Notebook on a 72-residue minibinder against a winged helix-turn-helix domain

Target, a winged helix-turn-helix domain-containing protein from an unclassified Arthrobacter: MNRTRTRILRVLLLEGPATCPELSSKLLLSLSATRRHLNLMASVGLIECVPARRFRASPEKVRGEAEAISAAYLGGVMPPVCPVTTE

Starting binder: HLSKKKRRRLKRMLREILDKNGSGFSEEDKEKLKSMSLNALFRLTINVAKIDKENSIEIIVGLANVIFEILQ

Predicted structure:
Amino acid sequence: MNRTRTRILRVLLLEGPATCPELSSKLLLSLSATRRHLNLMASVGLIECVPARRFRASPEKVRGEAEAISAAYLGGVMPPVCPVTTE
Amino acid sequence: HLSKKKRRRLKRMLREILDKNGSGFSEEDKEKLKSMSLNALFRLTINVAKIDKENSIEIIVGLANVIFEILQ
């Protein structure tokens, strides 16, 4: 578990959207390290870019990604046709 | 696709989230976590994150780390 990533995520969840420089300053991290972690978290869908170069975290989005991953790993790879709809 | 080693690690991470942050879990319930499948632990943690508002942030942070581990 990456401690820097955890610190960034908590700030975004508790305090709302923030820019990379704001997070860098608040957490006493280099701009480059902060940007790297933000880009990585955004690339996996855990945070999102919003206007004014801010990043936002959402409990709903994290839970949604977790549910999607749970479906993909139901005891093995299974390419289900999702038959909730009547075919 | 997840290796056997990675599945064990992910189960351990989920049990730790529930053990440390899950309010209302008895010691008997915590013992039952040891026998649960990865998917069962994962879904339980998602549900607890929805219900346990007092520990919501820490459970969400833990879930994010599990997601990260799966996708890396």

The winged helix-turn-helix is a fold best known from DNA-binding proteins. Every structure and every binding outcome below was computed; nothing was measured at the bench.

The site on the target was mostly helical. It combined nonpolar residues (Leu9, Leu13, Leu14, Leu40, Met41, Val44, Pro59, Val62, Ala66, Ile69) with charged ones (Arg5, Arg10, Arg63, Glu65, Glu67), and was edged by loop residues Met1, Asn2, Leu46 and Leu74 to Val77. The binder met it almost entirely through its helices 3 and 4. From helix 3, Phe42 lay against the target's Ala66, Ile69 and Ser70, and Asn39 hydrogen-bonded to Ser70. From helix 4, Phe68 reached Arg5, Leu40, Met41 and Leu46, Ile60 and Ile67 covered further nonpolar surface, and Glu58 formed a salt bridge with Arg10. Each candidate below was compared with the parent, meaning the best design up to that point.

1. The first candidate carried I46F+F68L, one change in helix 3 and one in helix 4. Predicted binding was greatly reduced, and the parent was kept. In the parent, Ile46 touched the target's Ala66 and Glu67; Phe46 kept Glu67 but exchanged Ala66 for Arg63. Leu68 still met Arg5, Leu40 and Leu46, with Val44 in place of Met41. Nearby, Phe42 lost Ile69 and Ala49 lost Arg63. These shifts look too modest to account for so large a drop, and the pair could not be separated.

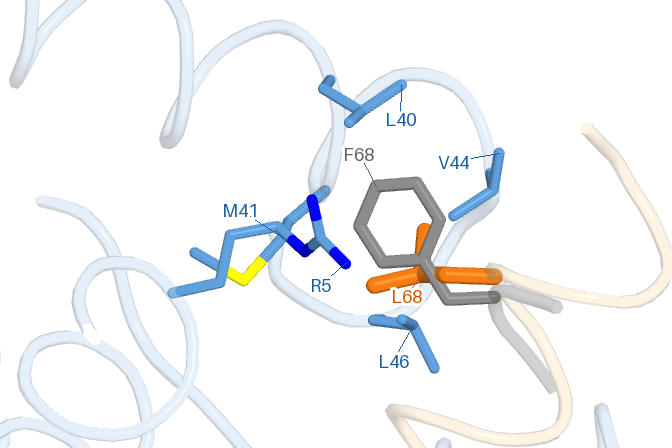
Close-up of F68L, with the old side chain gray, the new one orange and target residues Arg5, Leu40, Met41, Val44 and Leu46 blue. Dashes in these pictures mark polar contacts in a single prediction; only those that persist from model to model count as bonds in the text.

2. Next came S56E, at the start of helix 4. The candidate was predicted to bind more tightly than the parent and replaced it. Ser56 had made no steady contact with the target. Glu56 rested against Pro59 and formed a salt bridge with Arg63, while the neighboring Ile57 picked up Leu13. The likely reason is charge: an acidic side chain now faced a basic target residue that the short serine had left unpaired.

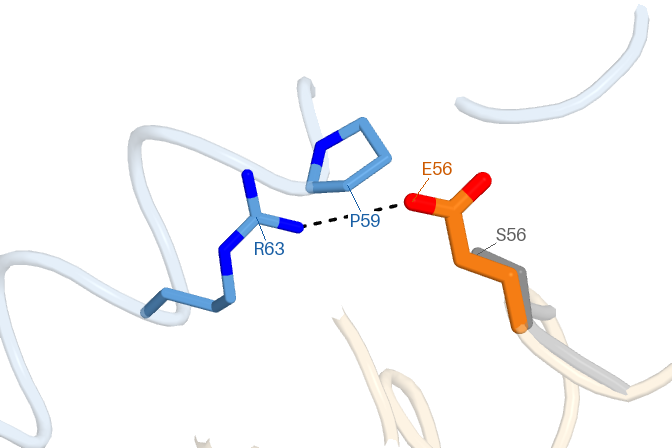
Close-up of S56E, with the old binder laid onto the new pose and target residues Pro59 and Arg63 drawn.

3. R7Q+L33T placed one change in helix 1 and one in helix 2. Predicted binding was essentially unchanged, so the parent stayed. Neither Arg7 nor Leu33 had held a steady contact with the target, and neither Gln7 nor Thr33 gained one. The flat result is what might be expected of positions away from the interface.

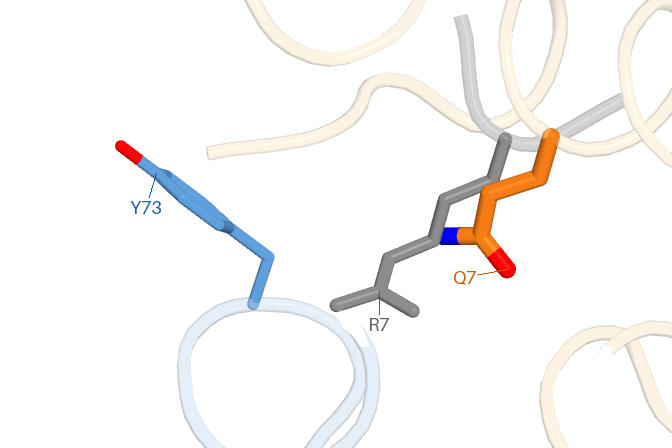
Close-up of R7Q, with target residue Tyr73 drawn.

4. A64L enlarged a small side chain in the middle of helix 4. The modelled interaction became far weaker, and the change was dropped. Ala64 had touched only Leu46 of the target. Leu64 touched Leu46 as well as Arg5, Thr6, Leu9 and Met41, so the candidate looked richer in contacts yet fared much worse. Size is the probable culprit: a bulkier residue may crowd a spot where the two chains already lie close.

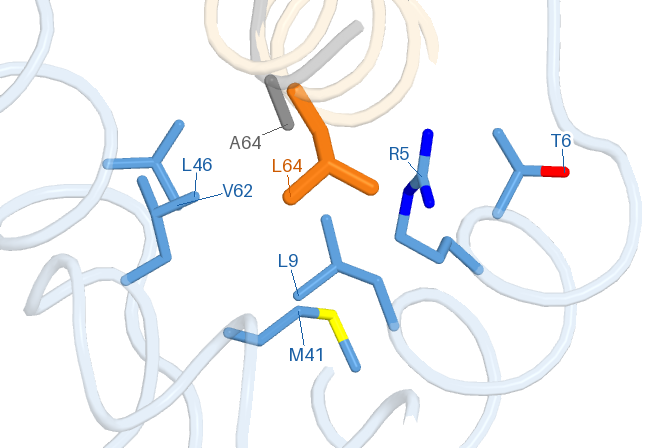
Close-up of A64L, with target residues Arg5, Thr6, Leu9, Met41, Leu46 and Val62 drawn.

5. L63A went the other way, trimming the residue next door in helix 4. It was predicted to bind more weakly, and the parent was retained. Leu63 had packed against the target's Val62 and Ala66; Ala63 reached neither. Contacts thinned elsewhere too, with Phe42 losing Ser70, Ile46 losing Glu67 and Ile60 losing Leu13. The loss of nonpolar bulk probably left part of the target's surface uncovered.

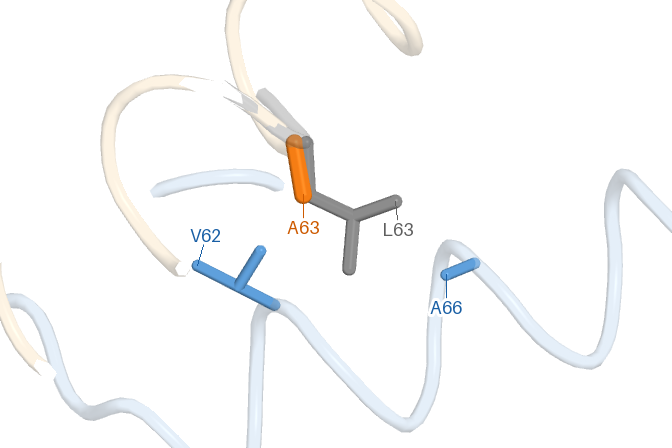
Close-up of L63A, with target residues Val62 and Ala66 drawn.

6. F25I+E58Y joined a loop change to one in helix 4. Predicted binding did not move appreciably, and neither change was carried forward. Residue 25 had no steady contact with the target before or after. Glu58 had paired with Arg10, whereas Tyr58 made no steady contact at all. The contacts do not explain why losing a salt bridge cost nothing visible here.

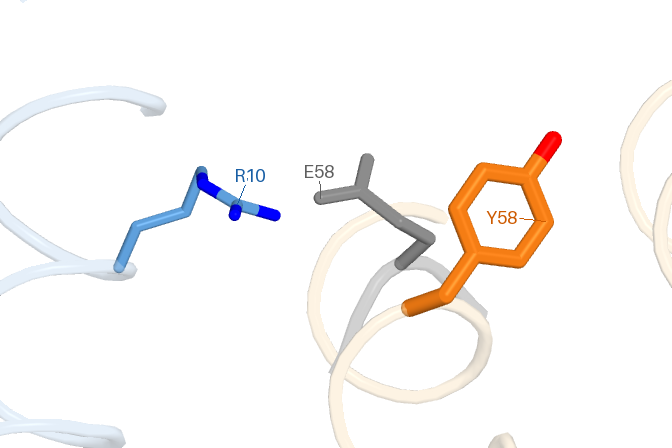
Close-up of E58Y, with target residue Arg10 drawn.

7. F42W+I60W put a tryptophan in each of the two interface helices. Predicted binding fell sharply, and the parent stood. Phe42 had covered Ala66, Ile69, Ser70 and Leu74, and Ile60 had covered Leu13, Pro59, Val62 and Arg63. With both tryptophans present, the model no longer settled on a reliable placement of the binder, so no new contacts can be read. Two larger side chains may have been too much for surfaces that were already filled, but the share of each is unknown.

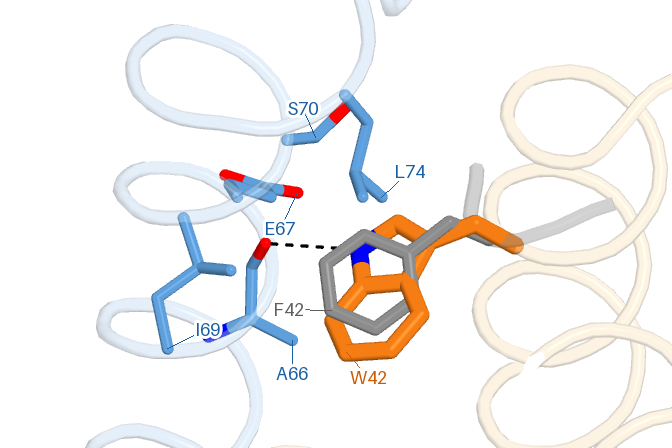
Close-up of F42W, with target residues Ala66, Glu67, Ile69, Ser70 and Leu74 drawn.

8. E56Y returned to the start of helix 4. The candidate was predicted to bind less well than the parent, which kept its glutamate. Tyr56 still lay against the target's Pro59, but the salt bridge between Glu56 and Arg63 was gone. With the proline contact preserved, the missing negative charge is the simplest explanation.

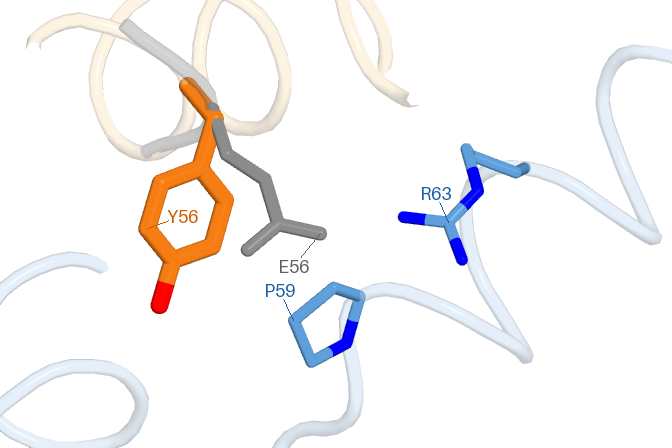
Close-up of E56Y, with target residues Pro59 and Arg63 drawn.

9. D29E+F68D paired a helix 2 change with one near the end of helix 4. The modelled interaction weakened, and both changes were set aside. Residue 29 had no steady contact with the target in either form. Phe68 had packed on Arg5, Leu40, Met41, Val44 and Leu46; Asp68 kept only Arg5, now through a salt bridge. One new charge pair apparently did not repay the loss of so much nonpolar contact.

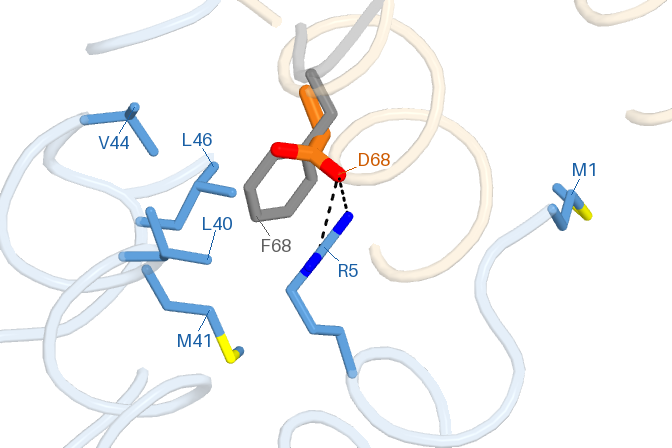
Close-up of F68D, with target residues Met1, Arg5, Leu40, Met41, Val44 and Leu46 drawn.

10. F68G removed the side chain at the same position altogether. This too gave weaker predicted binding, and phenylalanine remained in the parent. Gly68 made no steady contact with the target, so all five of the residues Phe68 had touched were given up. Ile60 also lost Leu13, and Leu71 lost Tyr73. Because this change was made alone, it suggests that a side chain at 68 matters in its own right.

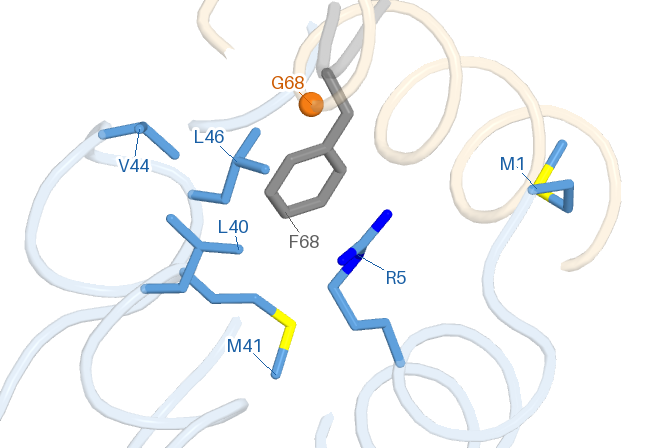
Close-up of F68G, with target residues Met1, Arg5, Leu40, Met41, Val44 and Leu46 drawn.

11. V61I+F68I altered two helix 4 positions at once. Predicted binding improved, and the pair was carried into a new parent. Ile61 kept the contacts of Val61 with the target's Thr6 and Leu9 and added Arg10 and Leu13. Ile68 touched only Arg5 and Leu46, fewer residues than Phe68 had. The extra reach of the longer side chain at 61 may have helped, but the two changes were not tested apart.

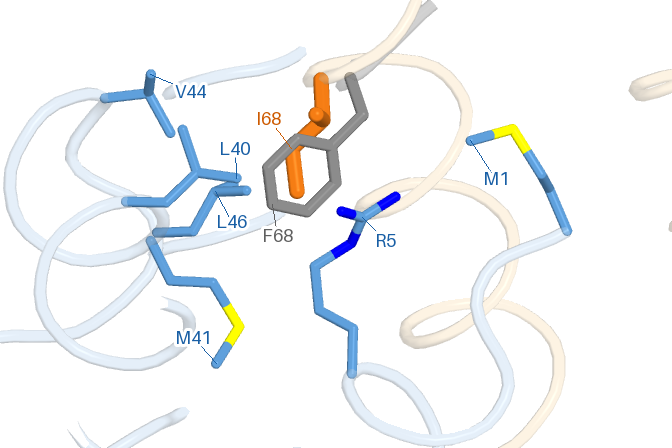
Close-up of F68I, with target residues Met1, Arg5, Leu40, Met41, Val44 and Leu46 drawn.

12. E58L+A64D+I67V made three changes along helix 4. The result was a severe predicted loss of binding, and the parent was unchanged. Before, Glu58 paired with Arg10, Ala64 lightly grazed Leu9, Leu46 and Val62, and Ile67 packed on Leu46, Glu65, Ala66 and Ile69. Afterwards the model gave no dependable placement. An acidic residue among the nonpolar neighbors of position 64 is a plausible cause, though the other two changes cannot be cleared.

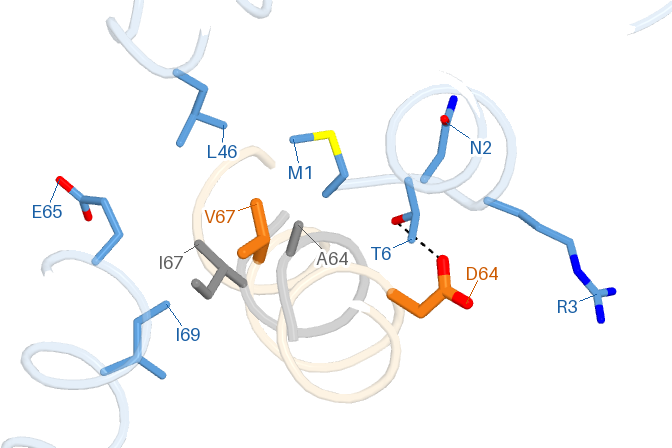
Close-up of I67V and A64D, with target residues Met1, Asn2, Arg3, Thr6, Leu46, Glu65 and Ile69 drawn.

13. F42M replaced the aromatic residue in helix 3. Predicted binding was about level with the parent, and phenylalanine was kept. Phe42 had packed on Ala66, Ile69, Ser70 and Leu74 of the target, while Met42 made only light contact with Ala66 and Ser70. The contacts alone would have suggested a loss, and they do not show what offset it.

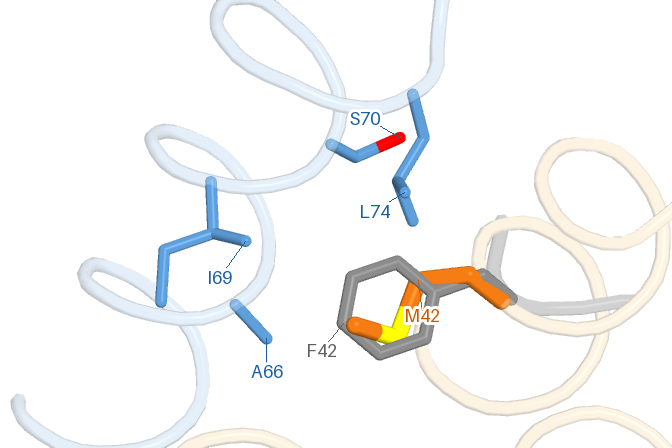
Close-up of F42M, with target residues Ala66, Ile69, Ser70 and Leu74 drawn.

14. N39L+I51L changed two helix 3 positions. The computed outcome matched the parent's, and neither change was adopted. Asn39 had hydrogen-bonded to the target's Ser70 and packed on Leu74; Leu39 kept only Leu74. Residue 51 had no steady contact in either form. The nonpolar contact that remained at 39 may have been enough to hold binding level.

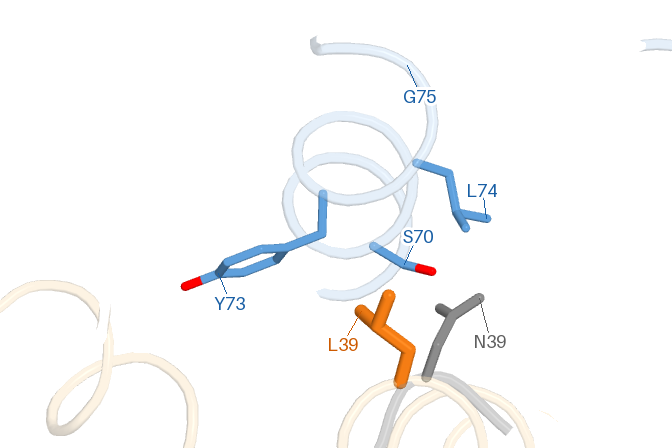
Close-up of N39L, with target residues Ser70, Tyr73, Leu74 and Gly75 drawn.

15. L38M+R43W+E56F combined two helix 3 changes with one in helix 4. The candidate was predicted to bind more weakly, and the parent remained. Met38 lost the contact Leu38 had made with Leu74. Arg43 had just grazed Ser70, and Trp43 just grazed Met78 and Pro79. Phe56 held on to Pro59 but not the salt bridge with Arg63. Asn39 also lost its hydrogen bond to Ser70 and Lys50 its contact with Arg63, while Ala64 and Ile67 gained Val62. The missing charge at 56 probably contributed, but the three effects are entangled.

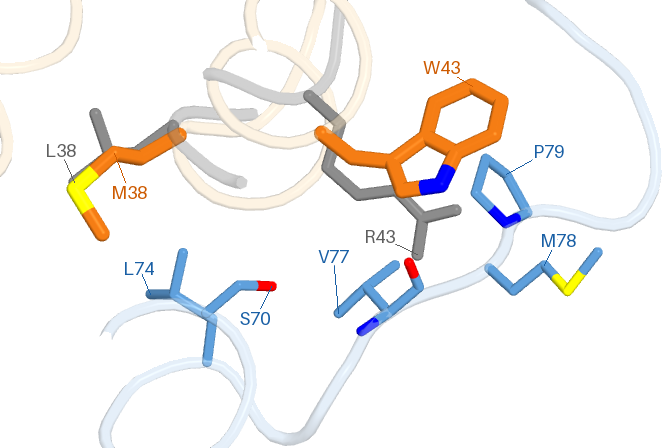
Close-up of R43W and L38M, with target residues Ser70, Leu74, Val77, Met78 and Pro79 drawn.

16. E56K+L63T+L71D spread three changes over helix 4. Predicted binding collapsed relative to the parent, which was kept. Glu56 had paired with Arg63, Leu63 had grazed Val62, and Leu71 had packed on Val44, Ile69 and Tyr73. No trustworthy placement emerged for the new side chains. Lys56 would bring positive charge toward the positive Arg63, which may be part of the trouble, but no single change can be blamed.

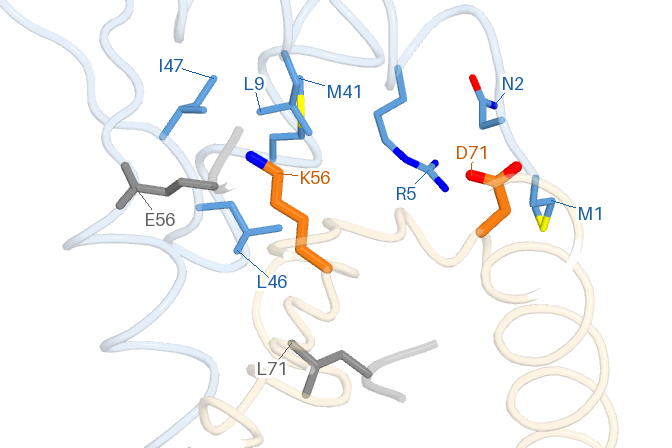
Close-up of L71D and E56K, with the variant laid onto the earlier design's pose and target residues Met1, Asn2, Arg5, Leu9, Met41, Leu46 and Ile47 drawn.

17. I68L exchanged one branched nonpolar residue for another near the end of helix 4. Predicted binding was unchanged, and isoleucine stayed. Ile68 had touched the target's Arg5 and Leu46; Leu68 touched both and added Leu40. The two side chains are equal in size and similar in character, which fits the even result.

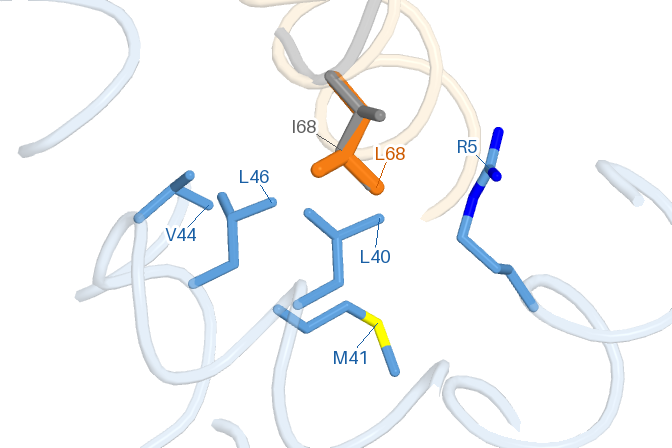
Close-up of I68L, with target residues Arg5, Leu40, Met41, Val44 and Leu46 drawn.

18. F42M+I61L+L71K brought together one helix 3 change and two in helix 4. The candidate was predicted to bind more tightly, and all three changes entered the new parent. Met42 packed on Leu74 alone, where Phe42 had also covered Ala66, Ile69 and Ser70. Leu61 held the same four target residues as Ile61: Thr6, Leu9, Arg10 and Leu13. Lys71 kept Val44 and Ile69, lost Tyr73, and gained a salt bridge with Glu65 and a hydrogen bond to the backbone of Val44. Since F42M alone had left this same parent level, the gain more likely involved I61L, L71K or the combination, with the new charge pair at 71 the clearest difference.

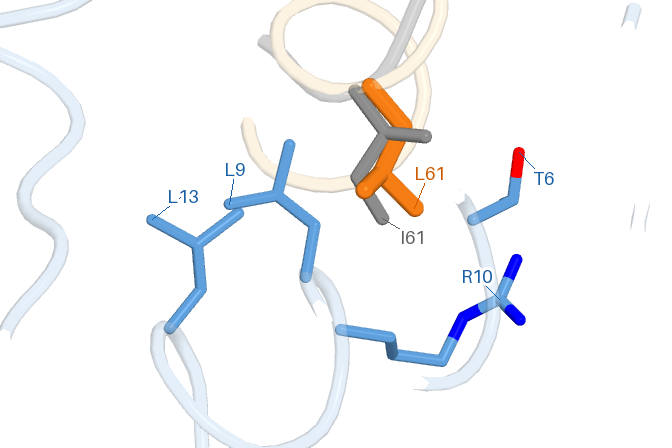
Close-up of I61L, with target residues Thr6, Leu9, Arg10 and Leu13 drawn.

The last candidate was the best design overall, with predicted binding far stronger than the starting binder's. It differed from the start by F42M, S56E, V61L, F68I and L71K.

Final binder: HLSKKKRRRLKRMLREILDKNGSGFSEEDKEKLKSMSLNALMRLTINVAKIDKENEIEIILGLANVIIEIKQ

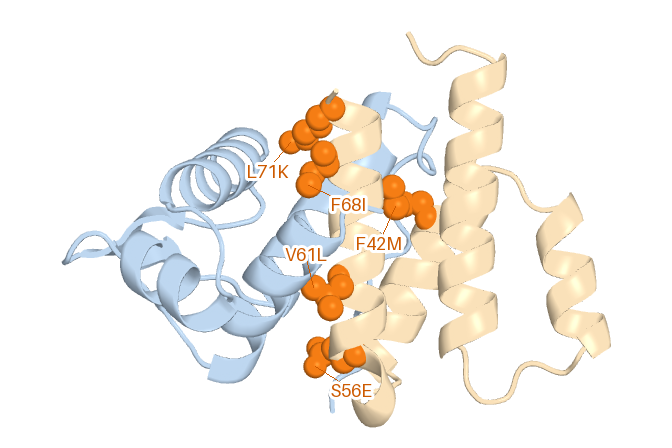
The whole final complex, with the target pale blue, the binder pale orange and the side chains that differ from the start shown as orange spheres.

Taken together, the predictions favor a binder that lays helix 4 along the target's nonpolar surface and places charges at its edges. Position 56 gave the clearest lesson. Glutamate, facing Arg63, did better than serine or tyrosine in single changes, and the candidates with phenylalanine or lysine there also fell, though in company. Position 71 appears to suit lysine, which can reach Glu65 while still touching Val44 and Ile69; aspartate there appeared only in a failed trio. The salt bridge from Glu58 to Arg10 seems less critical, since tyrosine was tolerated alongside a loop change.

Between those charges, the predictions favor nonpolar side chains of fitted size. Position 61 calls for isoleucine or leucine against Thr6, Leu9, Arg10 and Leu13, although neither was tested alone. Position 68 needs a nonpolar side chain near Arg5 and Leu46: isoleucine and leucine were equivalent in the later parent, while glycine was costly and aspartate did poorly beside a remote change. Leucine should stay at 63, and alanine at 64, where leucine was strongly disfavored. Ile60 and Ile67 covered much of the target's surface and are best left alone, though their replacements were tried only in combinations. In helix 3, position 42 accepted phenylalanine or methionine equally, and position 39 tolerated leucine in place of asparagine. What to avoid is added bulk where the chains already meet closely, acidic residues within the nonpolar stretch, and positive charge facing Arg63.